The target is the ribosomal silencing factor RsfS from an unclassified member of Candidatus Bipolaricaulota.

Target sequence: MHIIEDKKGTHPVILDMRDTTIPTSWFLIAEGEHPLHVRALAEELLEKLPLEPSHLEGLTEGRWVLLDYGGVVIHLFEREARSFYDLEGLWSDKVVPNPE

Starting nanobody, numbered sequentially: QVQLQESGGGLVQAGGSLRLSCTYSGQTSLIVLLGWFRQAPGKERETVATISVGRNIPQYADAVKGRFTISRDNAKDTVYLEMNSLKPEDTAVYYCASSDILKGPGGFNNWGQGTQVTVSS

Structure prediction before any mutation:
């Protein structure tokens, strides 16, 4: 998660999914300015995290990249797509307050 | 699992209107997109319209833009396709489908059985 937080303009948000029917504990939602930025973020995570994701989707297009690490599912959106899907609105009661 | 059931298909004259309905049930909290697709005989299945669950934002194929409207009634767990100014080219089996949050942008992974729409000239 420090990889995402160290990048300007990603605006990371964490959702606490532990009390939901979805089989994970956390969503991490972040954005890139455009599809190339999203792909760069995703590729950096793949390179630097010690685990392989059990499911990876959307890397080529860079509109929405999903990285499923089991206990954490990472959603990387281009900016328009983040607003379009609006997972934060759909699960607004699960948003973990950002200390920054 | 998400279950989807279409209804409302039938025979209609060119220029006419139909409204398709699709009820969804089961693990509906997984749904991020709902959509209508169609497949004419001898052709590949194509997207007609989609709607996002988060913001109810519709998107349409060019061939139906301005003639078809997708909408949701969340209280009834139902998505609609209102089809106006129908053309013989709209003849197809129409499918309702949903996209699962944990599958990402990989497409629509739950499908109904389809309902036939036939537009006579």
């Amino acid at each position: 998660m420090h990889i995402i937080e160290d990048k300007k303009g990603t605006h990371p948000v964490i959702l606490d999914m532990r009390d939901t029917t979805i089989p994970t504990s956390w969503f991490l939602i972040a954005e890139g300015e455009h599809p190339l930025h999203v792909r760069a973020l995703a590729e950096e995570l793949l390179e630097k995290l010690p685990l392989e994701p059990s499911h990876l989707e959307g890397l080529t297009e860079g509109r929405w990249v999903l990285l499923d690490y089991g206990g954490v599912v990472i959603h990387l959106f281009e900016r328009e797509a983040r607003s379009f899907y609006d997972l934060e609105g759909l699960w607004s009661d699960k948003v973990v307050p950002n200390p920054e | 699992q998400v279950q989807l059931q279409e209804s409302g298909g039938g025979l209609v004259q060119a220029g006419g209107s139909l409204r398709l309905s699709c009820t969804y049930s089961g693990q509906t909290s997984l749904i991020v997109l709902l959509g209508w697709f169609r497949q004419a005989p001898g052709k590949e299945r194509e997207t007609v319209a989609t709607i996002s669950v988060g913001r109810n934002i519709p998107q349409y194929a060019d061939a139906v833009k301005g003639r078809f409207t997708i909408s949701r009634d969340n209280a009834k767990d139902t998505v609609y396709l209102e089809m106006n100014s129908l053309k013989p080219e709209d003849t197809a089996v129409y499918y309702c489908a949903s996209s699962d949050i944990l599958k990402g942008p990989g497409g629509f992974n739950n499908w109904g059985q389809g309902t036939q729409v036939t537009v006579s000239s």

All structures and binding outcomes described here come from prediction, and none has been measured.

## Variant 1: positions 103 and 106

The binder's CDR3 takes two changes, lysine 103 to serine and glycine 106 to serine. The predicted hold on the target is neither tighter nor looser, so the starting design remains the incumbent. Lys103 only grazes the target's His55, Glu57 and Leu66, and Ser103 makes no consistent contact. Position 106 brushes target Glu57 either way. Both sites appear peripheral.

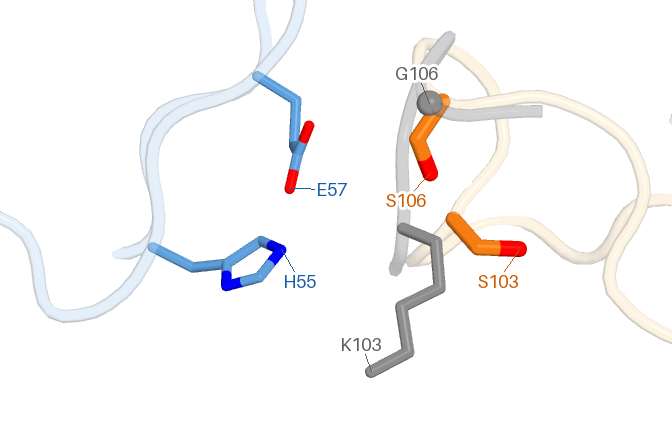
Lysine 103 and glycine 106 to serine, near target His55 and Glu57, with old side chains gray, new ones orange and target residues blue. Throughout, dashed lines are the polar contacts of just the one model drawn; only those that persist from model to model count as bonds in the text.

## Variant 2: positions 103 and 105

The predicted effect on affinity of changing lysine 103 to arginine and proline 105 to tyrosine is strongly detrimental. The incumbent's CDR3 Pro105 rests against the target's Glu57 and Trp64, whereas the variant cannot be placed reliably. Losing a compact ring that restrains the loop may be responsible, although the changes are not separated.

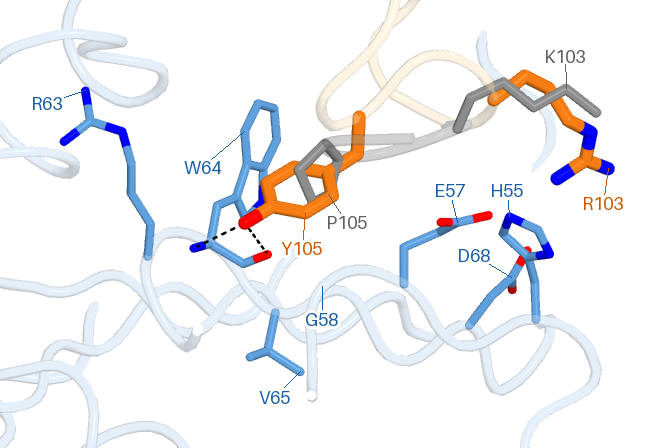
Proline 105 to tyrosine and lysine 103 to arginine, with target residues including His55, Glu57 and Trp64.

## Variant 3: position 101

Isoleucine 101 to valine, in CDR3, is predicted to be favorable for binding, and this variant becomes the incumbent. Ile101 lies against the target's Phe27 and Leu87. Valine keeps both and adds target Trp91. Being one carbon smaller, it may settle more comfortably into this hydrophobic patch.

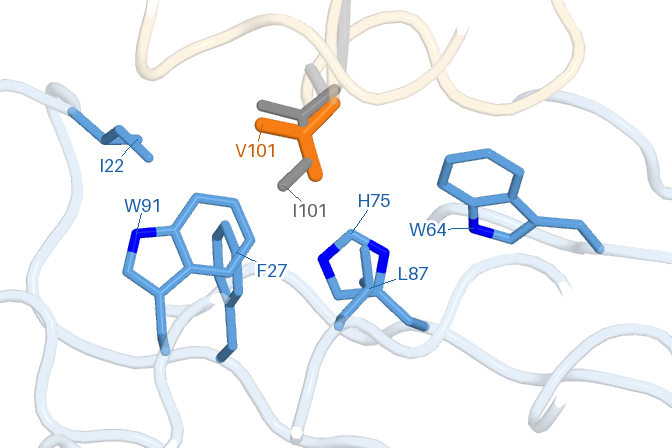
Isoleucine 101 to valine, with target residues including Phe27, Leu87 and Trp91.

## Variant 4: position 103

For lysine 103 to serine alone, the predicted outcome is essentially no change in affinity, and the incumbent stands. Lysine skims the target's Glu57 and Leu66, and serine skims these and His55. The positive charge seems to contribute little despite the nearby glutamate.

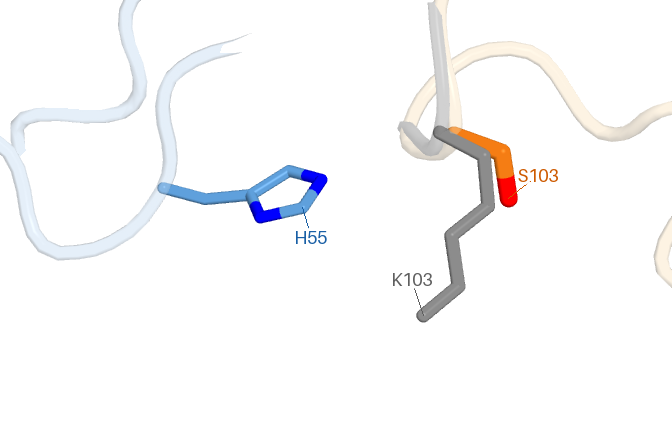
Lysine 103 to serine, beside target His55.

## Variant 5: positions 54 and 102

When glycine 54 to aspartate and leucine 102 to phenylalanine are introduced, predicted binding is weakened, and neither is kept. In CDR2, Gly54 lies at the fringe of the target's Tyr85, Asp86 and Leu90. Aspartate hydrogen-bonds to the Leu90 backbone but brings negative charge close to Asp86. In CDR3, Leu102 touches target Ile22, Pro23, Phe27 and Val73, while phenylalanine loses Phe27 and Val73. Repulsion, poorer shape matching or both could explain the decline.

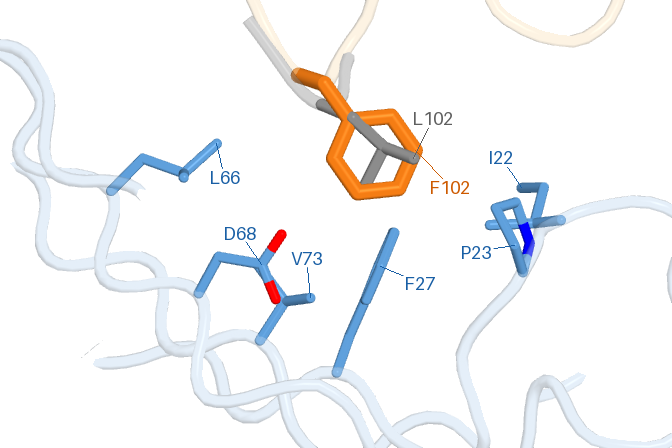
Leucine 102 to phenylalanine, with target residues including Ile22, Pro23, Phe27 and Val73.

## Variant 6: positions 30 and 55

The changes are leucine 30 to glutamine in CDR1 and arginine 55 to aspartate in CDR2. The modelled hold is about as tight as before, and the incumbent is retained. Glutamine preserves leucine's contact with the target's Ile22. Aspartate, like arginine, lies against target Asp86, now pairing like charges. The lack of a clear penalty suggests that charge at binder position 55 is not decisive.

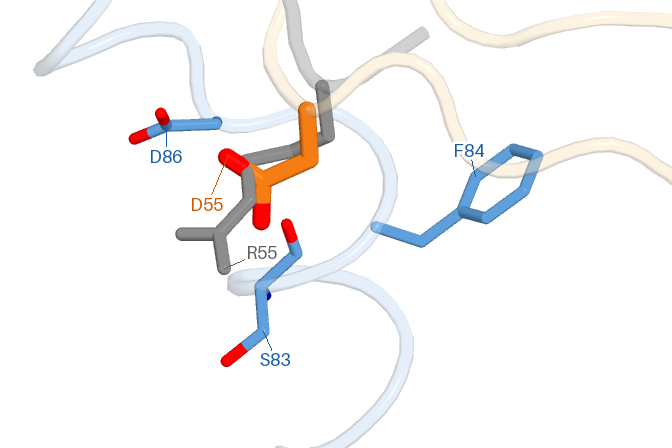
Arginine 55 to aspartate, with target Ser83, Phe84 and Asp86.

## Variant 7: positions 29 and 101

The expected effect on affinity of serine 29 to phenylalanine with valine 101 to isoleucine is detrimental, so both are dropped. CDR1 trades a hydrogen bond to the target's Thr21 for contact with Ile22. The restored isoleucine additionally reaches target Trp64 and His75, but binder Leu102 loses target Phe27. The result agrees with the earlier preference for valine, though Phe29 may contribute.

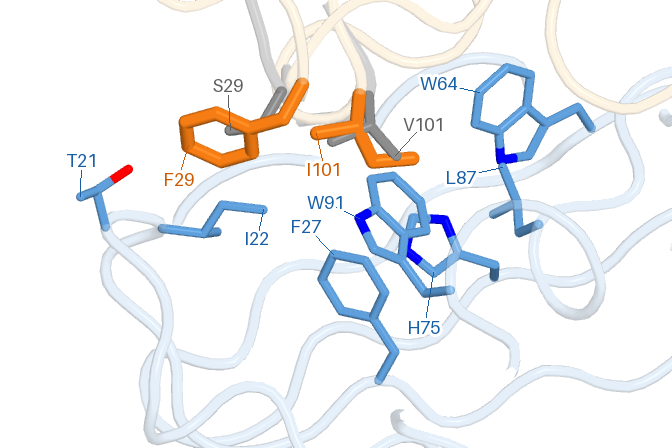
Valine 101 to isoleucine and serine 29 to phenylalanine, with target residues including Thr21, Ile22, Phe27 and Trp91.

## Variant 8: position 32

Valine 32 to leucine, in CDR1, is predicted to be unfavorable for binding and is not adopted. Valine sits against the target's Trp64 and Tyr85. Leucine extends to Leu87 as well, but binder Ser52 loses contact with target Phe84. The longer side chain may shift the neighboring loop, offsetting its extra reach.

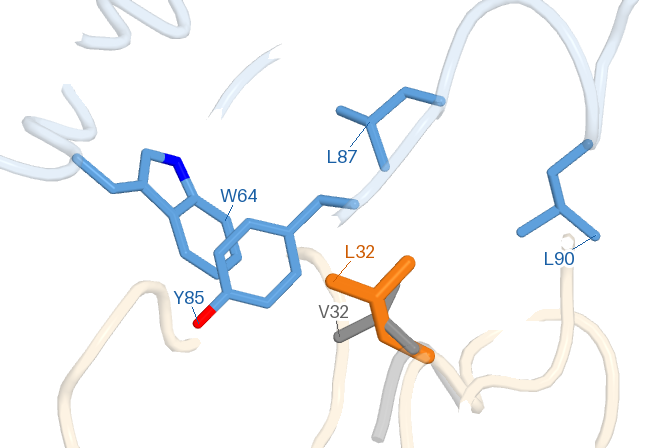
Valine 32 to leucine, with target Trp64, Tyr85, Leu87 and Leu90.

## Variant 9: positions 30 and 101

For leucine 30 to valine with valine 101 to leucine, the predicted outcome is a large loss of affinity, and the incumbent stays. Position 30 still meets the target's Ile22. Leu101 keeps target Phe27, Leu87 and Trp91 and adds Ile22. These contacts do not explain the loss, although crowding at 101 would be consistent with valine outperforming isoleucine.

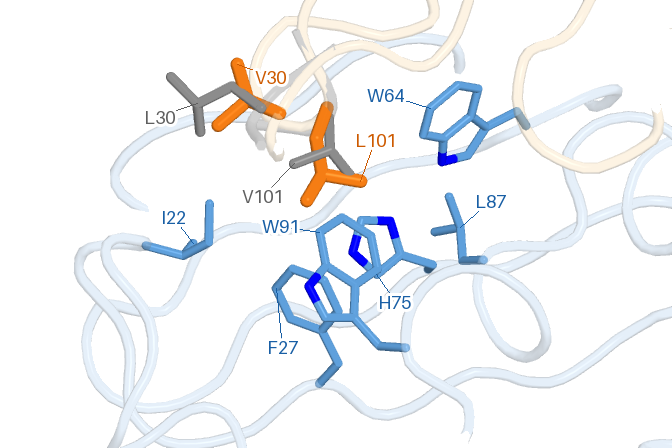
Valine 101 to leucine and leucine 30 to valine, with target residues including Ile22, Phe27, Leu87 and Trp91.

## Variant 10: positions 53 and 54

When valine 53 to threonine and glycine 54 to arginine enter the incumbent's CDR2, modelled binding is greatly weakened, and both are discarded. The more polar threonine largely gives up valine's contact with the target's Leu90. Arg54 lies along target Gly89 and Leu90 and forms a salt bridge with Asp86, while binder Ser29 loses its hydrogen bond to target Thr21. Charge pairing apparently cannot offset the lost hydrophobic contact, the added bulk or both.

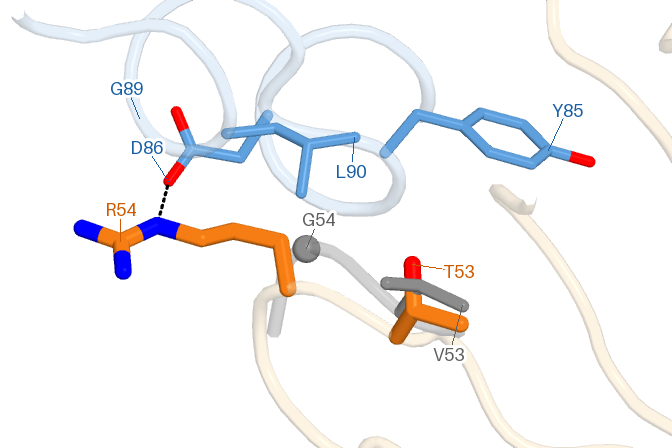
Glycine 54 to arginine and valine 53 to threonine, with target Tyr85, Asp86, Gly89 and Leu90.

## Variant 11: positions 32 and 33

CDR1 takes valine 32 to isoleucine and leucine 33 to glutamate. The predicted hold is essentially unchanged, as is the incumbent. Isoleucine retains the target's Trp64 and Tyr85. Leu33 touches target Phe84 and Tyr85, whereas glutamate keeps Phe84 and hydrogen-bonds to Tyr85. Binder Arg55 also gains a salt bridge with target Asp86. The new polar interactions may merely compensate for reduced hydrophobic contact.

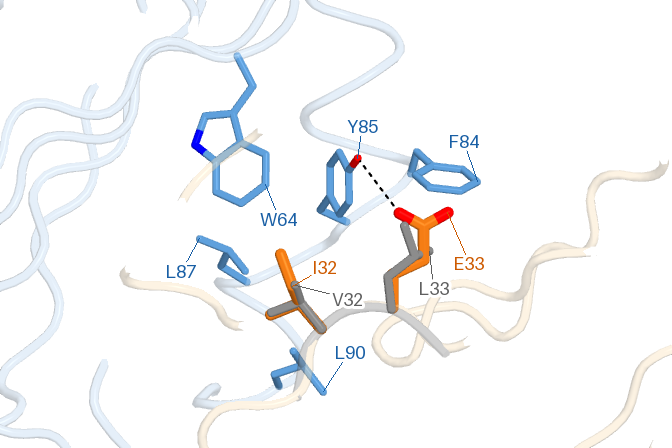
Valine 32 to isoleucine and leucine 33 to glutamate, with target residues including Trp64, Phe84 and Tyr85.

## Variant 12: position 54

The computed effect on affinity of glycine 54 to isoleucine is strongly detrimental, and glycine stays. Glycine only brushes the target's Tyr85, Asp86 and Leu90, yet isoleucine leaves the complex without a dependable predicted arrangement. A bulky, β-branched residue probably suits neither the available space nor the loop's backbone.

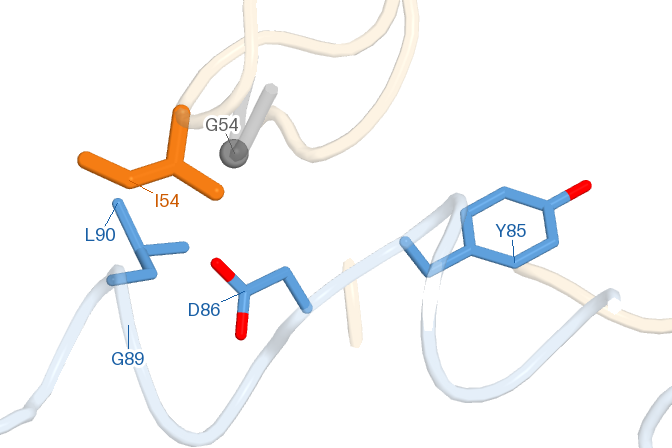
Glycine 54 to isoleucine, with target Tyr85, Asp86, Gly89 and Leu90.

## Variant 13: positions 52 and 54

Serine 52 to threonine together with glycine 54 to alanine is predicted to be favorable for binding, giving a new incumbent. Threonine maintains serine's contact with the target's Phe84, although binder Leu33 loses its own. Alanine turns glycine's glancing approach into firm contact with target Asp86 and Leu90. A methyl group may be just enough to fill that gap, but the credit belongs to the pair.

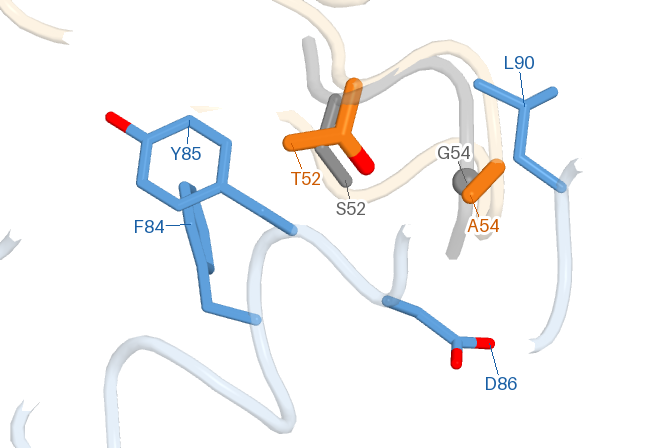
Glycine 54 to alanine and serine 52 to threonine, with target Phe84, Tyr85, Asp86 and Leu90.

## Variant 14: positions 29 and 30

For serine 29 to alanine with leucine 30 to arginine, the predicted outcome is a gain of affinity, and both are carried forward. Alanine forfeits the hydrogen bond to the target's Thr21, and arginine keeps leucine's contact with Ile22. Further along CDR1, Val32 gains target Tyr85 and Leu87, and Leu33 gains Tyr85. The benefit may therefore come from a better-seated loop.

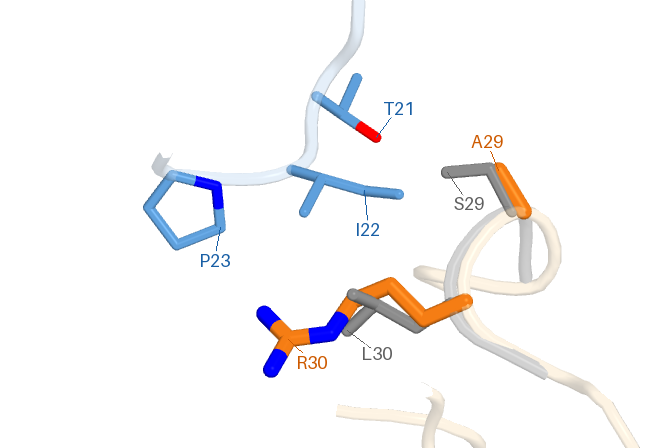
Serine 29 to alanine and leucine 30 to arginine, with target Thr21, Ile22 and Pro23.

## Variant 15: positions 54 and 104

When alanine 54 to histidine and glycine 104 to phenylalanine are introduced, predicted binding is much weaker, and the incumbent remains. Histidine adds the target's Gly89 to alanine's contacts. Gly104 grazes target Trp64 and Leu66, whereas phenylalanine only skims Glu57. Contacts also increase elsewhere, leaving the loss unexplained. Bulk at either site may strain its loop.

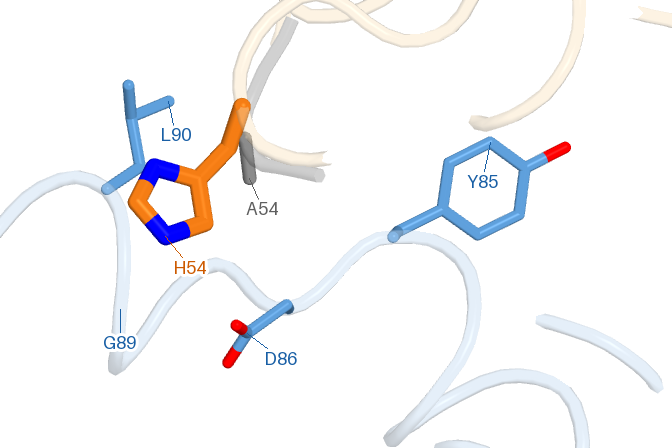
Alanine 54 to histidine, with target Tyr85, Asp86, Gly89 and Leu90.

## Variant 16: positions 57 and 59

The changes are isoleucine 57 to asparagine and glutamine 59 to aspartate, both in CDR2. The predicted hold is looser, and neither is retained. Both original residues lie against the target's Phe84. Asparagine keeps that contact with a more polar side chain, and the shorter aspartate makes no lasting contact. Reduced nonpolar cover for the aromatic ring is a plausible cause.

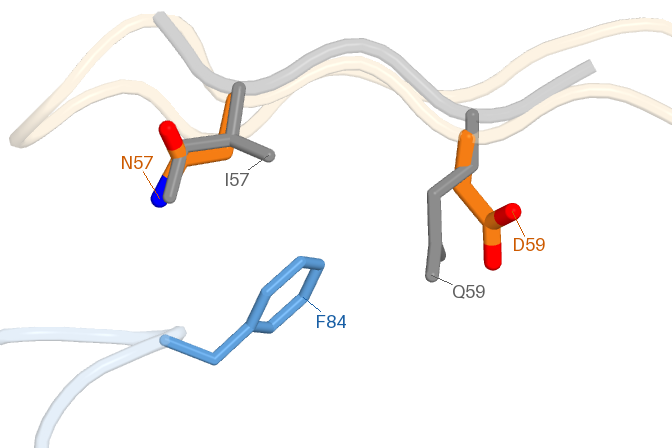
Isoleucine 57 to asparagine and glutamine 59 to aspartate, beside target Phe84.

## Variant 17: positions 54 and 102

The expected effect on affinity of alanine 54 to lysine with leucine 102 to proline is strongly detrimental, and both are rejected. No reliable complex is predicted. Lysine puts a long side chain where alanine meets the target's Asp86 and Leu90. Proline removes the leucine spanning target Ile22, Pro23, Phe27 and Val73 and may distort CDR3. Either could suffice.

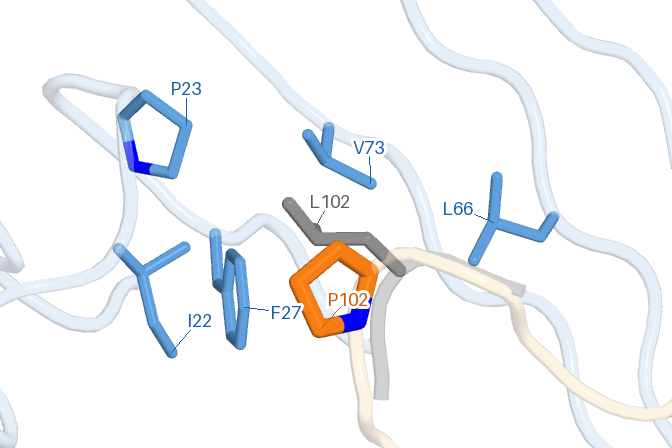
Leucine 102 to proline, with target Ile22, Pro23, Phe27, Leu66 and Val73.

## Final design and target preferences

The best design is variant 14, which carries Ala29, Arg30, Thr52, Ala54 and Val101. It is predicted to bind far better than the starting nanobody, with a confidently modelled interface.

Final sequence: QVQLQESGGGLVQAGGSLRLSCTYSGQTARIVLLGWFRQAPGKERETVATITVARNIPQYADAVKGRFTISRDNAKDTVYLEMNSLKPEDTAVYYCASSDVLKGPGGFNNWGQGTQVTVSS

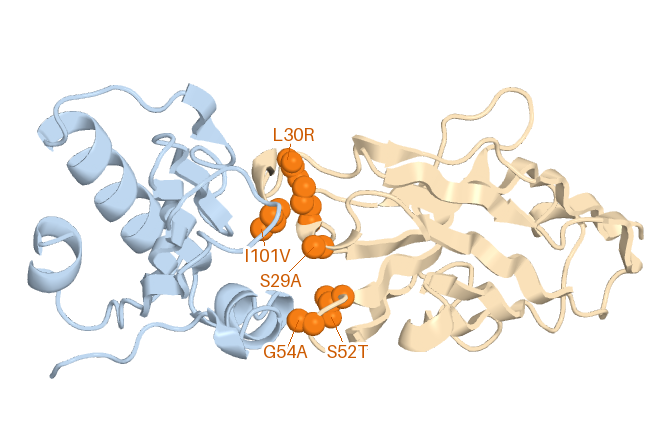
The final complex, with the target pale blue, the binder pale orange and side chains differing from the start as orange spheres.

The predictions favor a closely fitted, largely hydrophobic interface. In CDR3, valine at 101 suits the target's Phe27, Leu87 and Trp91, and it is the only individually isolated improvement. Leucine at 102 covers target Ile22, Pro23, Phe27 and Val73, and proline at 105 meets target Glu57 and Trp64. Every variant replacing either fares worse, though always alongside another change.

In CDR1, position 32 favors valine over leucine against the target's Trp64, Tyr85 and Leu87, with isoleucine tolerated alongside Glu33. Ala29 and Arg30 are favored as a pair near target Ile22. In CDR2, Thr52, Ile57 and Gln59 surround target Phe84, while position 54 favors a very small residue, alanine in the best design, against target Asp86 and Leu90. Charge at binder positions 55 and 103 appears to matter little.

The predictions argue against anything larger than alanine at binder position 54, against enlarging Val101, and against short polar replacements around the target's Phe84. Added contacts, hydrogen bonds and salt bridges do not by themselves improve predicted binding, and side-chain size and fit appear to be the better guide.